Q: The target is a DUF559 domain-containing protein from Brevibacterium, or possibly one domain of it.

Target sequence: MRQVILHRHRQLKQIDFFDLQLVTVPHLLVELGSHLSLLELVQFGDAAVSKRFGGPKTTVESLQTELATRRQVRSRRRIEKAFSLVRLTVDSPRETWLRLWLIDNGFPEPVVHPQVLCRIKNVILQPDLGYPEFKLAIEYEGDHHRSSAGQFNTDIERQQLLEAEGWTVLRVTKKTDMATFGKLLNTHLNNPA

Starting minibinder: SRRKREKIEKLERLRRFALQHAEEERRRFEASGEDPRERRAFEREVEEFSEIFERAFRRILRS

Here is the predicted structure of the unmutated complex.
Amino acid sequence: MRQVILHRHRQLKQIDFFDLQLVTVPHLLVELGSHLSLLELVQFGDAAVSKRFGGPKTTVESLQTELATRRQVRSRRRIEKAFSLVRLTVDSPRETWLRLWLIDNGFPEPVVHPQVLCRIKNVILQPDLGYPEFKLAIEYEGDHHRSSAGQFNTDIERQQLLEAEGWTVLRVTKKTDMATFGKLLNTHLNNPA
Amino acid sequence: SRRKREKIEKLERLRRFALQHAEEERRRFEASGEDPRERRAFEREVEEFSEIFERAFRRILRS
């Protein structure tokens, strides 16, 4: 039984079906790689391997195999680097951006959605990014958090629960001065509580 | 040129992959009655991929 999409016709879905059968995501990324930035390659790669909503469309191995089996690839080194930076648990292009920003600015690669046991509510909290050895979480403001949304009512409560487990929470928004954020992050990484 | 048009077609296929994924997840939200914050985060993901597409599209046109 098929759902009727109010905004779209069944004919559009049939057209998309025929188009999708002609090429695969690894093929498309390698073919387009010279026209995509490193960040964009990783953003598409992260989305393609994501287990969120409907499961992954490909694997990191498939991406790397597609590149390795090609004789001549424009921008091969950049594409290879991008595929090595693809991570399985990323939920949005802005999480990819923030992760790569941290790496590019000399910080350790963060853990994507580190798991924090909240003893008060007996649930697993998953901030966007973190450094577990420093108990430091980084949240992109206004992003949907990985832990079940039904278990938390506000971002304030979520932060308080993380802090109750000894975690420091730093917040990043679209308007954040990233130079200032980097200095703040250095303070926490060099002077752990 | 024909090479540019082929690259733009491939970029459009990649865009449709991202939008089809997003559309499938939106339908799941509507059917399940899930948290509106997850729906808004999802809609922002769609907007972010559209911006990525536009930048890549302009680079192909200029090349």
């Amino acid at each position: 039984m098929r759902q009727v999409i109010l905004h779209r016709h069944r004919q559009l879905k049939q057209i998309d079906f025929f188009d999708l059968q002609l090429v695969t995501v690894p093929h498309l990324l390698v073919e387009l790689g010279s026209h995509l930035s490193l960040l964009e390659l990783v953003q598409f790669g992260d989305a393609a391997v994501s287990k969120r909503f409907g499961g992954p469309k490909t694997t990191v191995e498939s991406l790397q195999t597609e590149l390795a089996t090609r004789r001549q690839v424009r921008s091969r080194r950049r594409i290879e680097k991008a595929f090595s930076l693809v991570r399985l648990t990323v939920d949005s292009p802005r999480e990819t951006w923030l992760r790569l920003w941290l790496i590019d600015n000399g910080f350790p690669e963060p853990v994507v959605h580190p798991q924090v046991l909240c003893r008060i509510k007996n649930v697993i909290l998953q901030p966007d990014l973190g450094y577990p050895e420093f108990k430091l979480a980084i949240e992109y403001e206004g992003d949907h958090h990985r832990s079940s949304a039904g278990q938390f009512n506000t971002d304030i409560e979520r932060q308080q629960l993380l802090e109750a487990e000894g975690w420091t929470v730093l917040r990043v928004t679209k308007k954040t001065d990233m130079a200032t954020f980097g200095k703040l992050l250095n303070t926490h990484l060099n002077n752990p509580a | 040129s024909r090479r540019k048009r082929e690259k733009i077609e491939k970029l459009e296929r990649l865009r449709r992959f991202a939008l089809q994924h997003a559309e499938e997840e939106r339908r799941r939200f509507e059917a399940s009655g899930e948290d509106p914050r997850e729906r808004r985060a999802f809609e922002r993901e769609v907007e972010e991929f559209s911006e990525i597409f536009e930048r890549a599209f302009r680079r192909i046109l200029r090349s």

A: All structures and binding effects here are computed predictions, with no experimental measurements behind them.

Q: The first round is p.His21Gly, in the binder's first helix. His21 rests against target Lys57. What happens?

A: The modelled interface improves, and this design becomes the parent. Gly21 only grazes target Phe53 and Gly54, but the binder shifts: its Leu11 reaches target Phe44, while its Leu19 and Glu25 engage Phe53. Removing the side chain may let the helix settle against these aromatic residues, despite losing a salt bridge to Lys57.

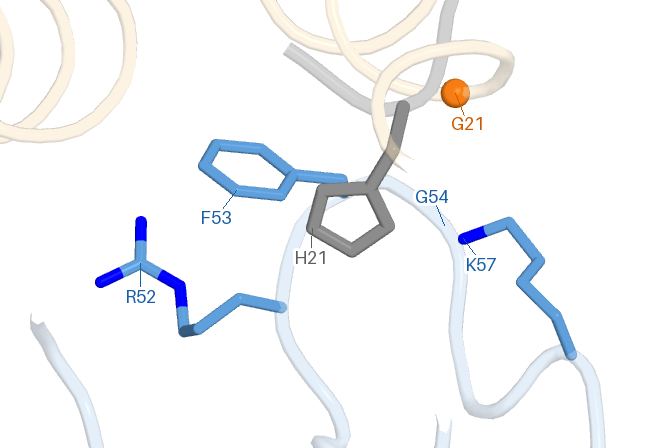
p.His21Gly near target Phe53, Gly54 and Lys57, with the old side chain gray, the new one orange and target residues blue. Throughout, dashed lines are the polar contacts of just the one model drawn; a bond that most other predictions lack is treated as absent in the text.

Q: In the second helix, Arg59 hydrogen-bonds to the backbone of target His35 and forms a salt bridge with Glu40. What about p.Arg59Tyr?

A: It is predicted to destabilize the complex severely, leaving no reliable placement for the binder. Tyrosine has no positive charge to offer Glu40, a likely cause. Arg59 stays.

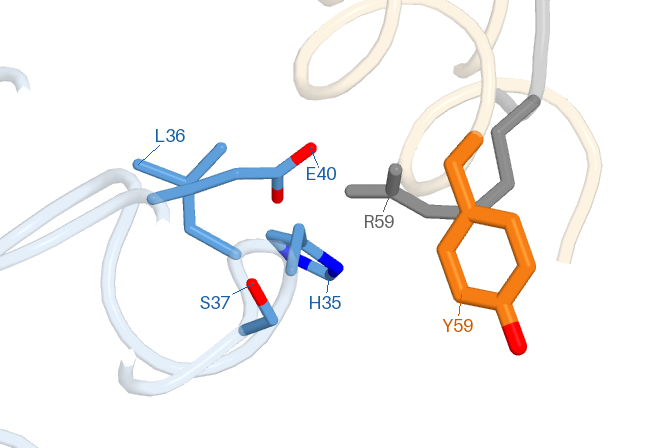
p.Arg59Tyr laid onto the parent's pose, near target His35 and Glu40.

Q: Binder Glu38 brushes target Arg146 and Gly150. What does p.Glu38Arg do?

A: The modelled interface is essentially unchanged, so the parent stands. Arg38 finds no lasting partner, suggesting that this position is too peripheral for its charge to matter much.

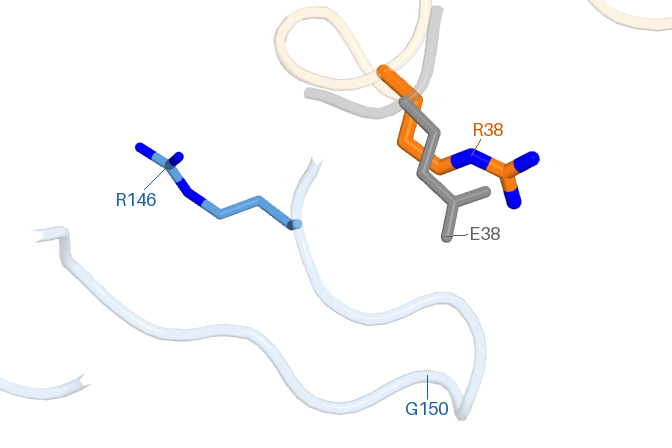
p.Glu38Arg with target Arg146 and Gly150.

Q: And p.Ile52Leu, where the second helix lies against target Phe44 and Pro93?

A: Predicted stability stays about level, and Ile52 is kept. Leucine touches the same residues plus Gln43, while binder Phe49 moves from target Ser92 and Pro93 to Phe44. This patch seems to accept either hydrophobic shape.

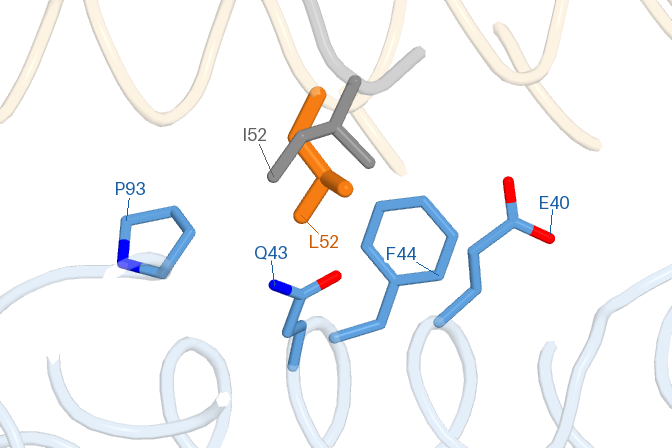
p.Ile52Leu with target Gln43, Phe44 and Pro93.

Q: Binder Phe17 contacts target Leu20, Gln21, Val23, Val25 and Leu28. How does p.Phe17Gln fare?

A: The replacement is predicted to stabilize the complex and is carried forward. Gln17 meets the target's own Phe17, and the binder moves, bringing its Leu14 to target Lys57 and its Glu25 against Phe53. Giving up hydrophobic contacts would usually hurt; perhaps the ring was holding the helix in a less favorable position.

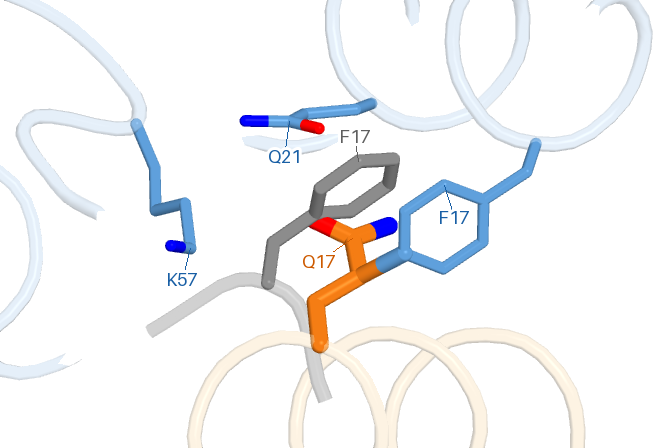
p.Phe17Gln with the old binder laid onto the new pose, near target Phe17, Gln21 and Lys57.

Q: Next, p.Gln17Phe comes with p.Arg59Asn. Gln17 touches target Phe17, while Arg59 lies along His35 and Leu36 and pairs with Glu40.

A: The modelled interface deteriorates sharply, and neither is kept. The restored ring returns to target Val25 and Leu28, and Asn59 scarcely reaches Glu40. The reversal undoes the previous gain, and losing the salt bridge probably adds to the damage.

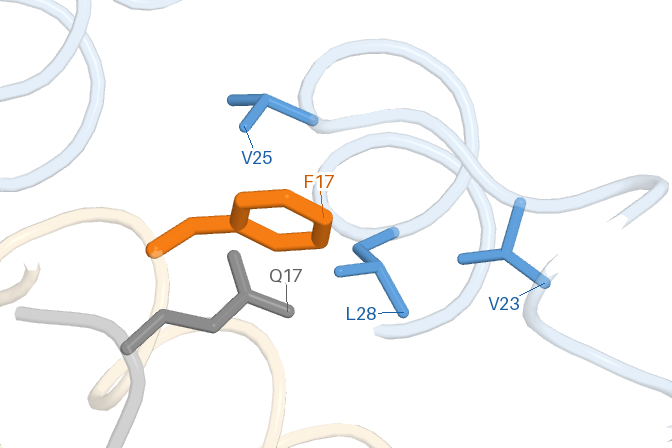
p.Gln17Phe with the old binder laid onto the new pose, near target Val23, Val25 and Leu28.

Q: What about p.Arg13Ala with p.Arg59Trp? Arg13 has no persistent target contact, and Arg59 has its link to Glu40.

A: Together they are predicted to destabilize the complex greatly, so the parent remains. Ala13 also lacks a partner, and Trp59 touches only target His35 as the binder shifts. The missing charge at 59 is the likelier cause, though neither replacement is seen alone.

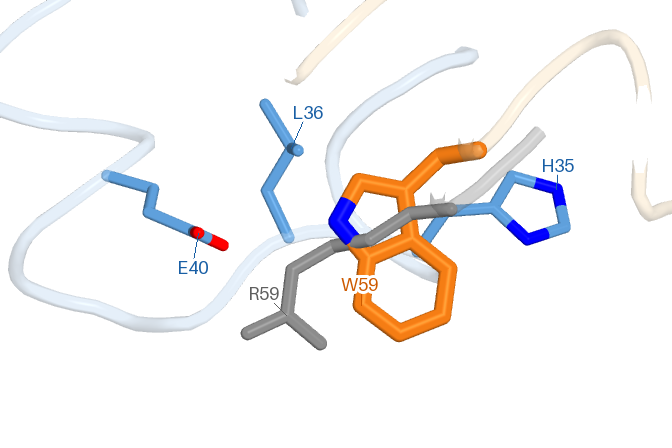
p.Arg59Trp with target His35, Leu36 and Glu40.

Q: Lys10, in the first helix, leans on target Leu28. What follows from p.Lys10Glu?

A: The modelled interface deteriorates, and Lys10 stays. Glu10 touches target Val23 and Leu28, but binder Leu11 loses Leu28. A carboxylate may be poorly suited to these hydrophobic neighbors and the nearby target Glu31.

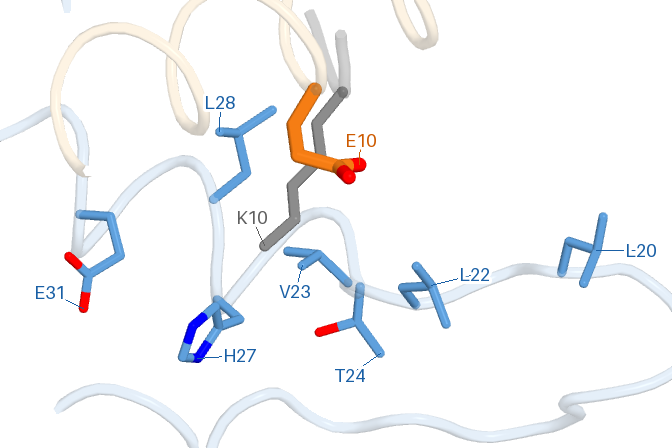
p.Lys10Glu with target Val23, Leu28 and Glu31.

Q: Ile52 now sits against target Gln43, Phe44 and Pro93. What does p.Ile52Ala give?

A: A large predicted destabilization, with no dependable binding pose, so it is dropped. A methyl group is probably too small to cover a patch that both isoleucine and leucine fill.

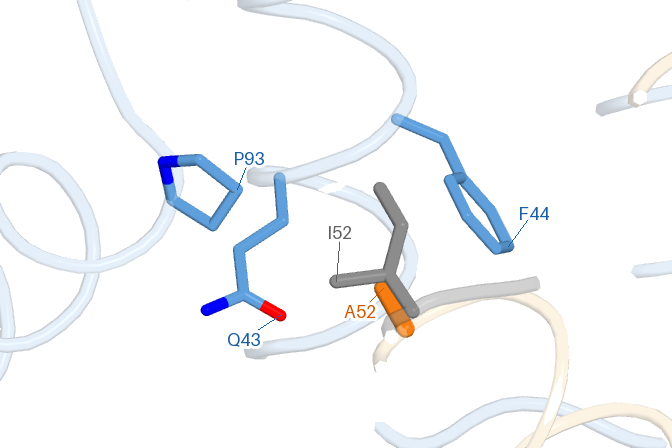
p.Ile52Ala with target Gln43, Phe44 and Pro93.

Q: Binder Glu48 lies against target Pro93 and Arg94, forming a salt bridge with the latter. And p.Glu48Arg?

A: The modelled interface deteriorates drastically, and the binder's position becomes uncertain. The replacement probably turns attraction to Arg94 into repulsion. Glu48 is retained.

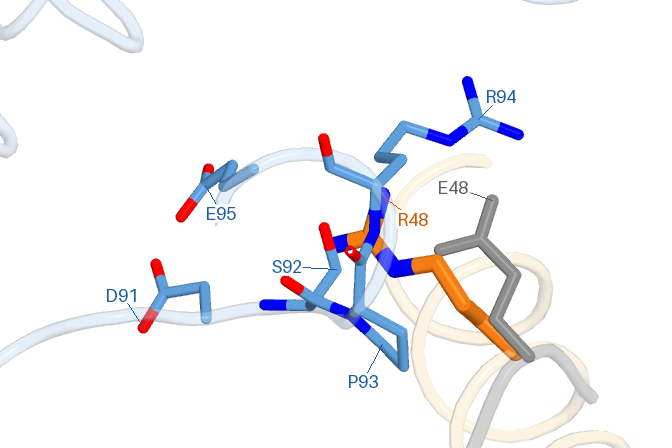
p.Glu48Arg laid onto the parent's pose, near target Pro93 and Arg94.

Q: This round pairs p.Lys10Tyr with p.Ser63Asn. Lys10 contacts target Leu28, and Ser63, at the binder's tail, hydrogen-bonds to His35.

A: The pair is predicted to destabilize the complex and is set aside. Tyr10 spreads over target Val23, Thr24, Val25 and Leu28, bonding to the Val25 backbone. However, Asn63 only skims His35, and binder Lys7 loses its hydrogen bond there too. Those losses may outweigh the added contact, but the replacements cannot be judged separately.

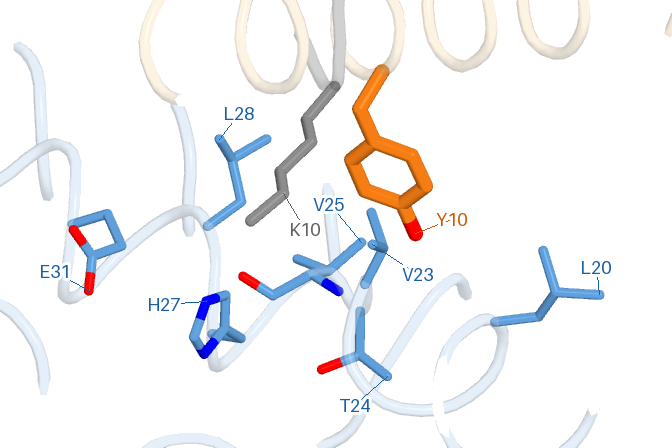
p.Lys10Tyr with target Val23, Thr24, Val25 and Leu28.

Q: What of p.Glu45Ile with p.Ile52Lys? Glu45 pairs with target Arg52 but sits near the like-charged Asp91; Ile52 covers Gln43, Phe44 and Pro93.

A: The modelled interface deteriorates badly, with no trustworthy pose, and the parent stands. One replacement removes a salt bridge and the other puts a charge on a largely hydrophobic patch. Either could be responsible.

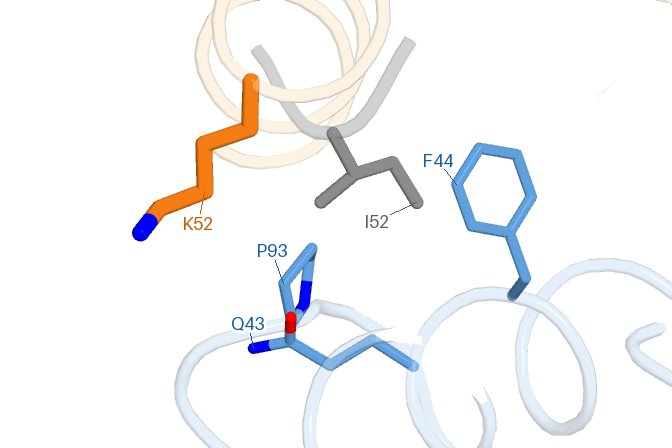
p.Ile52Lys laid onto the parent's pose, near target Gln43, Phe44 and Pro93.

Q: Then p.Arg37Gln with p.Glu48Lys. Arg37, early in the second helix, touches target Thr154, and Glu48 pairs with Arg94.

A: This combination is predicted to destabilize the complex strongly and is not kept. The binder has no well-defined position. Another positive charge facing Arg94 would fit the arginine result, although Gln37 may contribute.

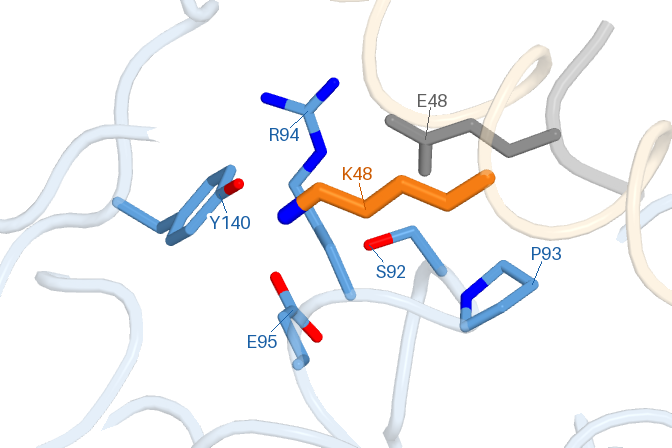
p.Glu48Lys laid onto the parent's pose, near target Pro93 and Arg94.

Q: What does p.Glu48Pro do at that same contact with target Pro93 and Arg94?

A: The modelled interface deteriorates steeply, again without a credible pose, so Glu48 stays. Proline cannot form the salt bridge and may also kink the helix. Every alternative tried here lacks the negative charge.

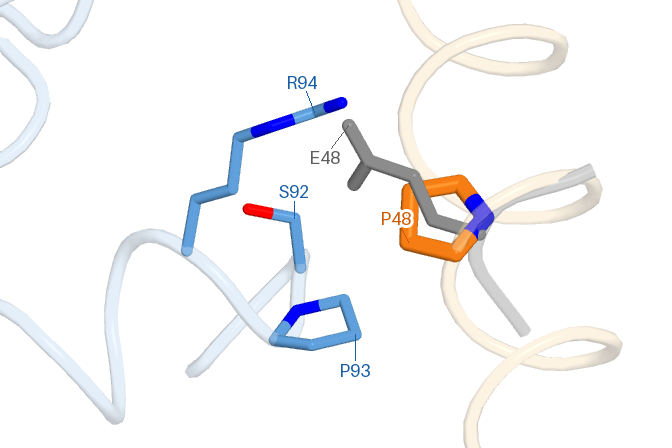
p.Glu48Pro with target Ser92, Pro93 and Arg94.

Q: Now p.Leu14Ala joins p.Ile52Leu. Leu14 touches target Val25 and Lys57, and Ile52 touches Gln43, Phe44 and Pro93.

A: Little changes in predicted stability, and the parent is retained. Ala14 has only glancing contact with target Leu28, while Leu52 trades Pro93 for Glu40. Since leucine at 52 is neutral in an earlier parent, the bulk of Leu14 appears dispensable.

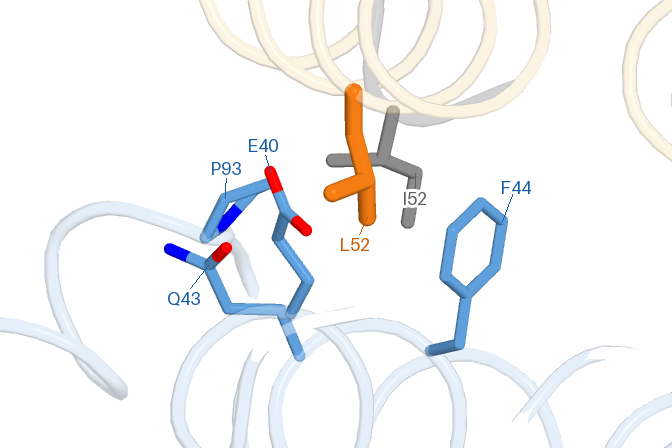
p.Ile52Leu with target Glu40, Gln43, Phe44 and Pro93.

Q: How about p.Glu45Asp with p.Arg59Lys? Glu45 pairs with target Arg52 near Asp91, and Arg59 contacts His35, Leu36 and Glu40.

A: The modelled interface improves, and both enter the parent. Asp45 forms salt bridges with target Arg52 and Arg94, while Lys59 keeps His35 and the bridge to Glu40. Binder Glu48 also gains a hydrogen bond to the Arg94 backbone. The shorter acid may fit better between the arginines, but the gain cannot be assigned to either replacement alone.

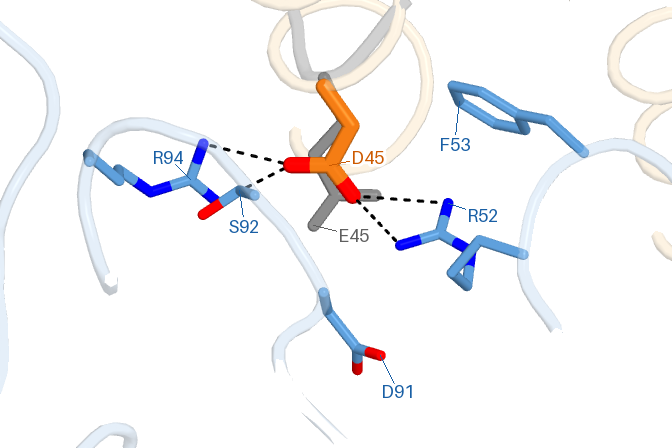
p.Glu45Asp with target Arg52, Asp91 and Arg94.

Q: Lys7 hydrogen-bonds to target His35, and Ile60 rests on Leu32 and His35. What happens with p.Lys7Leu and p.Ile60Val?

A: The modelled interface holds about steady, so neither is adopted. Leu7 and binder Leu11 reach target Leu32, while Val60 keeps only His35. New hydrophobic contact may offset the lost hydrogen bond and the smaller side chain.

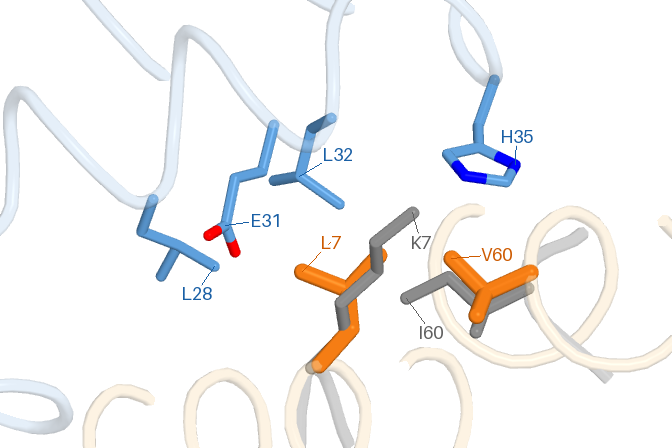
p.Lys7Leu and p.Ile60Val with target Leu32 and His35.

Q: And p.Lys10Glu with p.Val46Ala? Lys10 touches target Leu28, and Val46, in the second helix, touches Phe53.

A: They are predicted to destabilize the complex markedly and are discarded. Both positions keep their partners, but the binder shifts, its Lys7 losing the hydrogen bond to target His35 and its Arg37 the salt bridge to Asp155. Glu10 is unfavorable by itself in an earlier parent; thinner coverage of Phe53 may add to that.

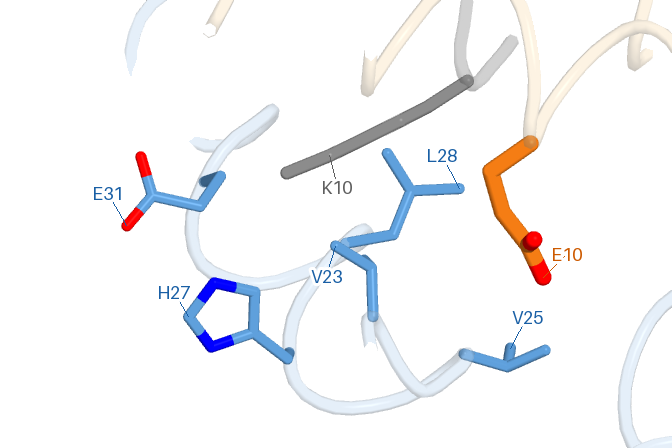
p.Lys10Glu with target Leu28 and Glu31.

Q: Which design is best overall?

A: The one carrying p.Phe17Gln, p.His21Gly, p.Glu45Asp and p.Arg59Lys. Its modelled interface is confidently placed and greatly improved over the start.

Final minibinder: SRRKREKIEKLERLRRQALQGAEEERRRFEASGEDPRERRAFERDVEEFSEIFERAFRKILRS

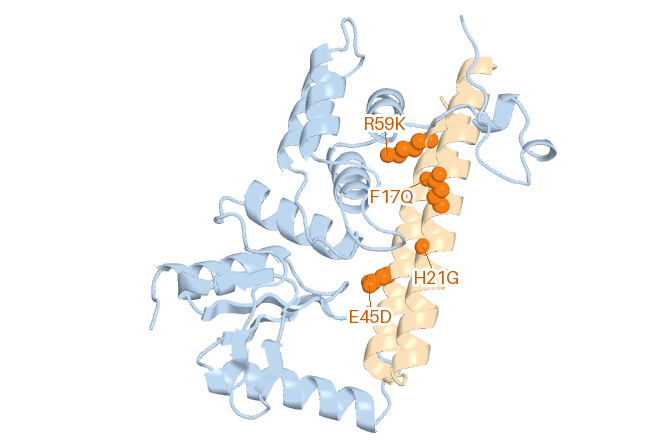
The final complex, with the target pale blue, the binder pale orange and side chains that differ from the start as orange spheres.

Q: What does this target want from a binder?

A: The predictions favor a second helix with hydrophobic contacts flanked by matched charges. Binder position 52 needs isoleucine or leucine against target Phe44 and Pro93. Position 48 favors glutamate facing Arg94, and position 59 arginine or lysine facing Glu40. Aspartate at 45, paired with lysine at 59, suits target Arg52 and Arg94. Binder Phe42, Val46 and Phe49 also cover target Phe53, though their individual importance is not established.

In the first helix, the predictions favor glycine at 21, glutamine at 17 and lysine at 10, so more bulk is not automatically helpful. They argue against shrinking position 52 to alanine, putting a positive charge or proline at 48, removing the positive charge at 59, or placing glutamate at 10.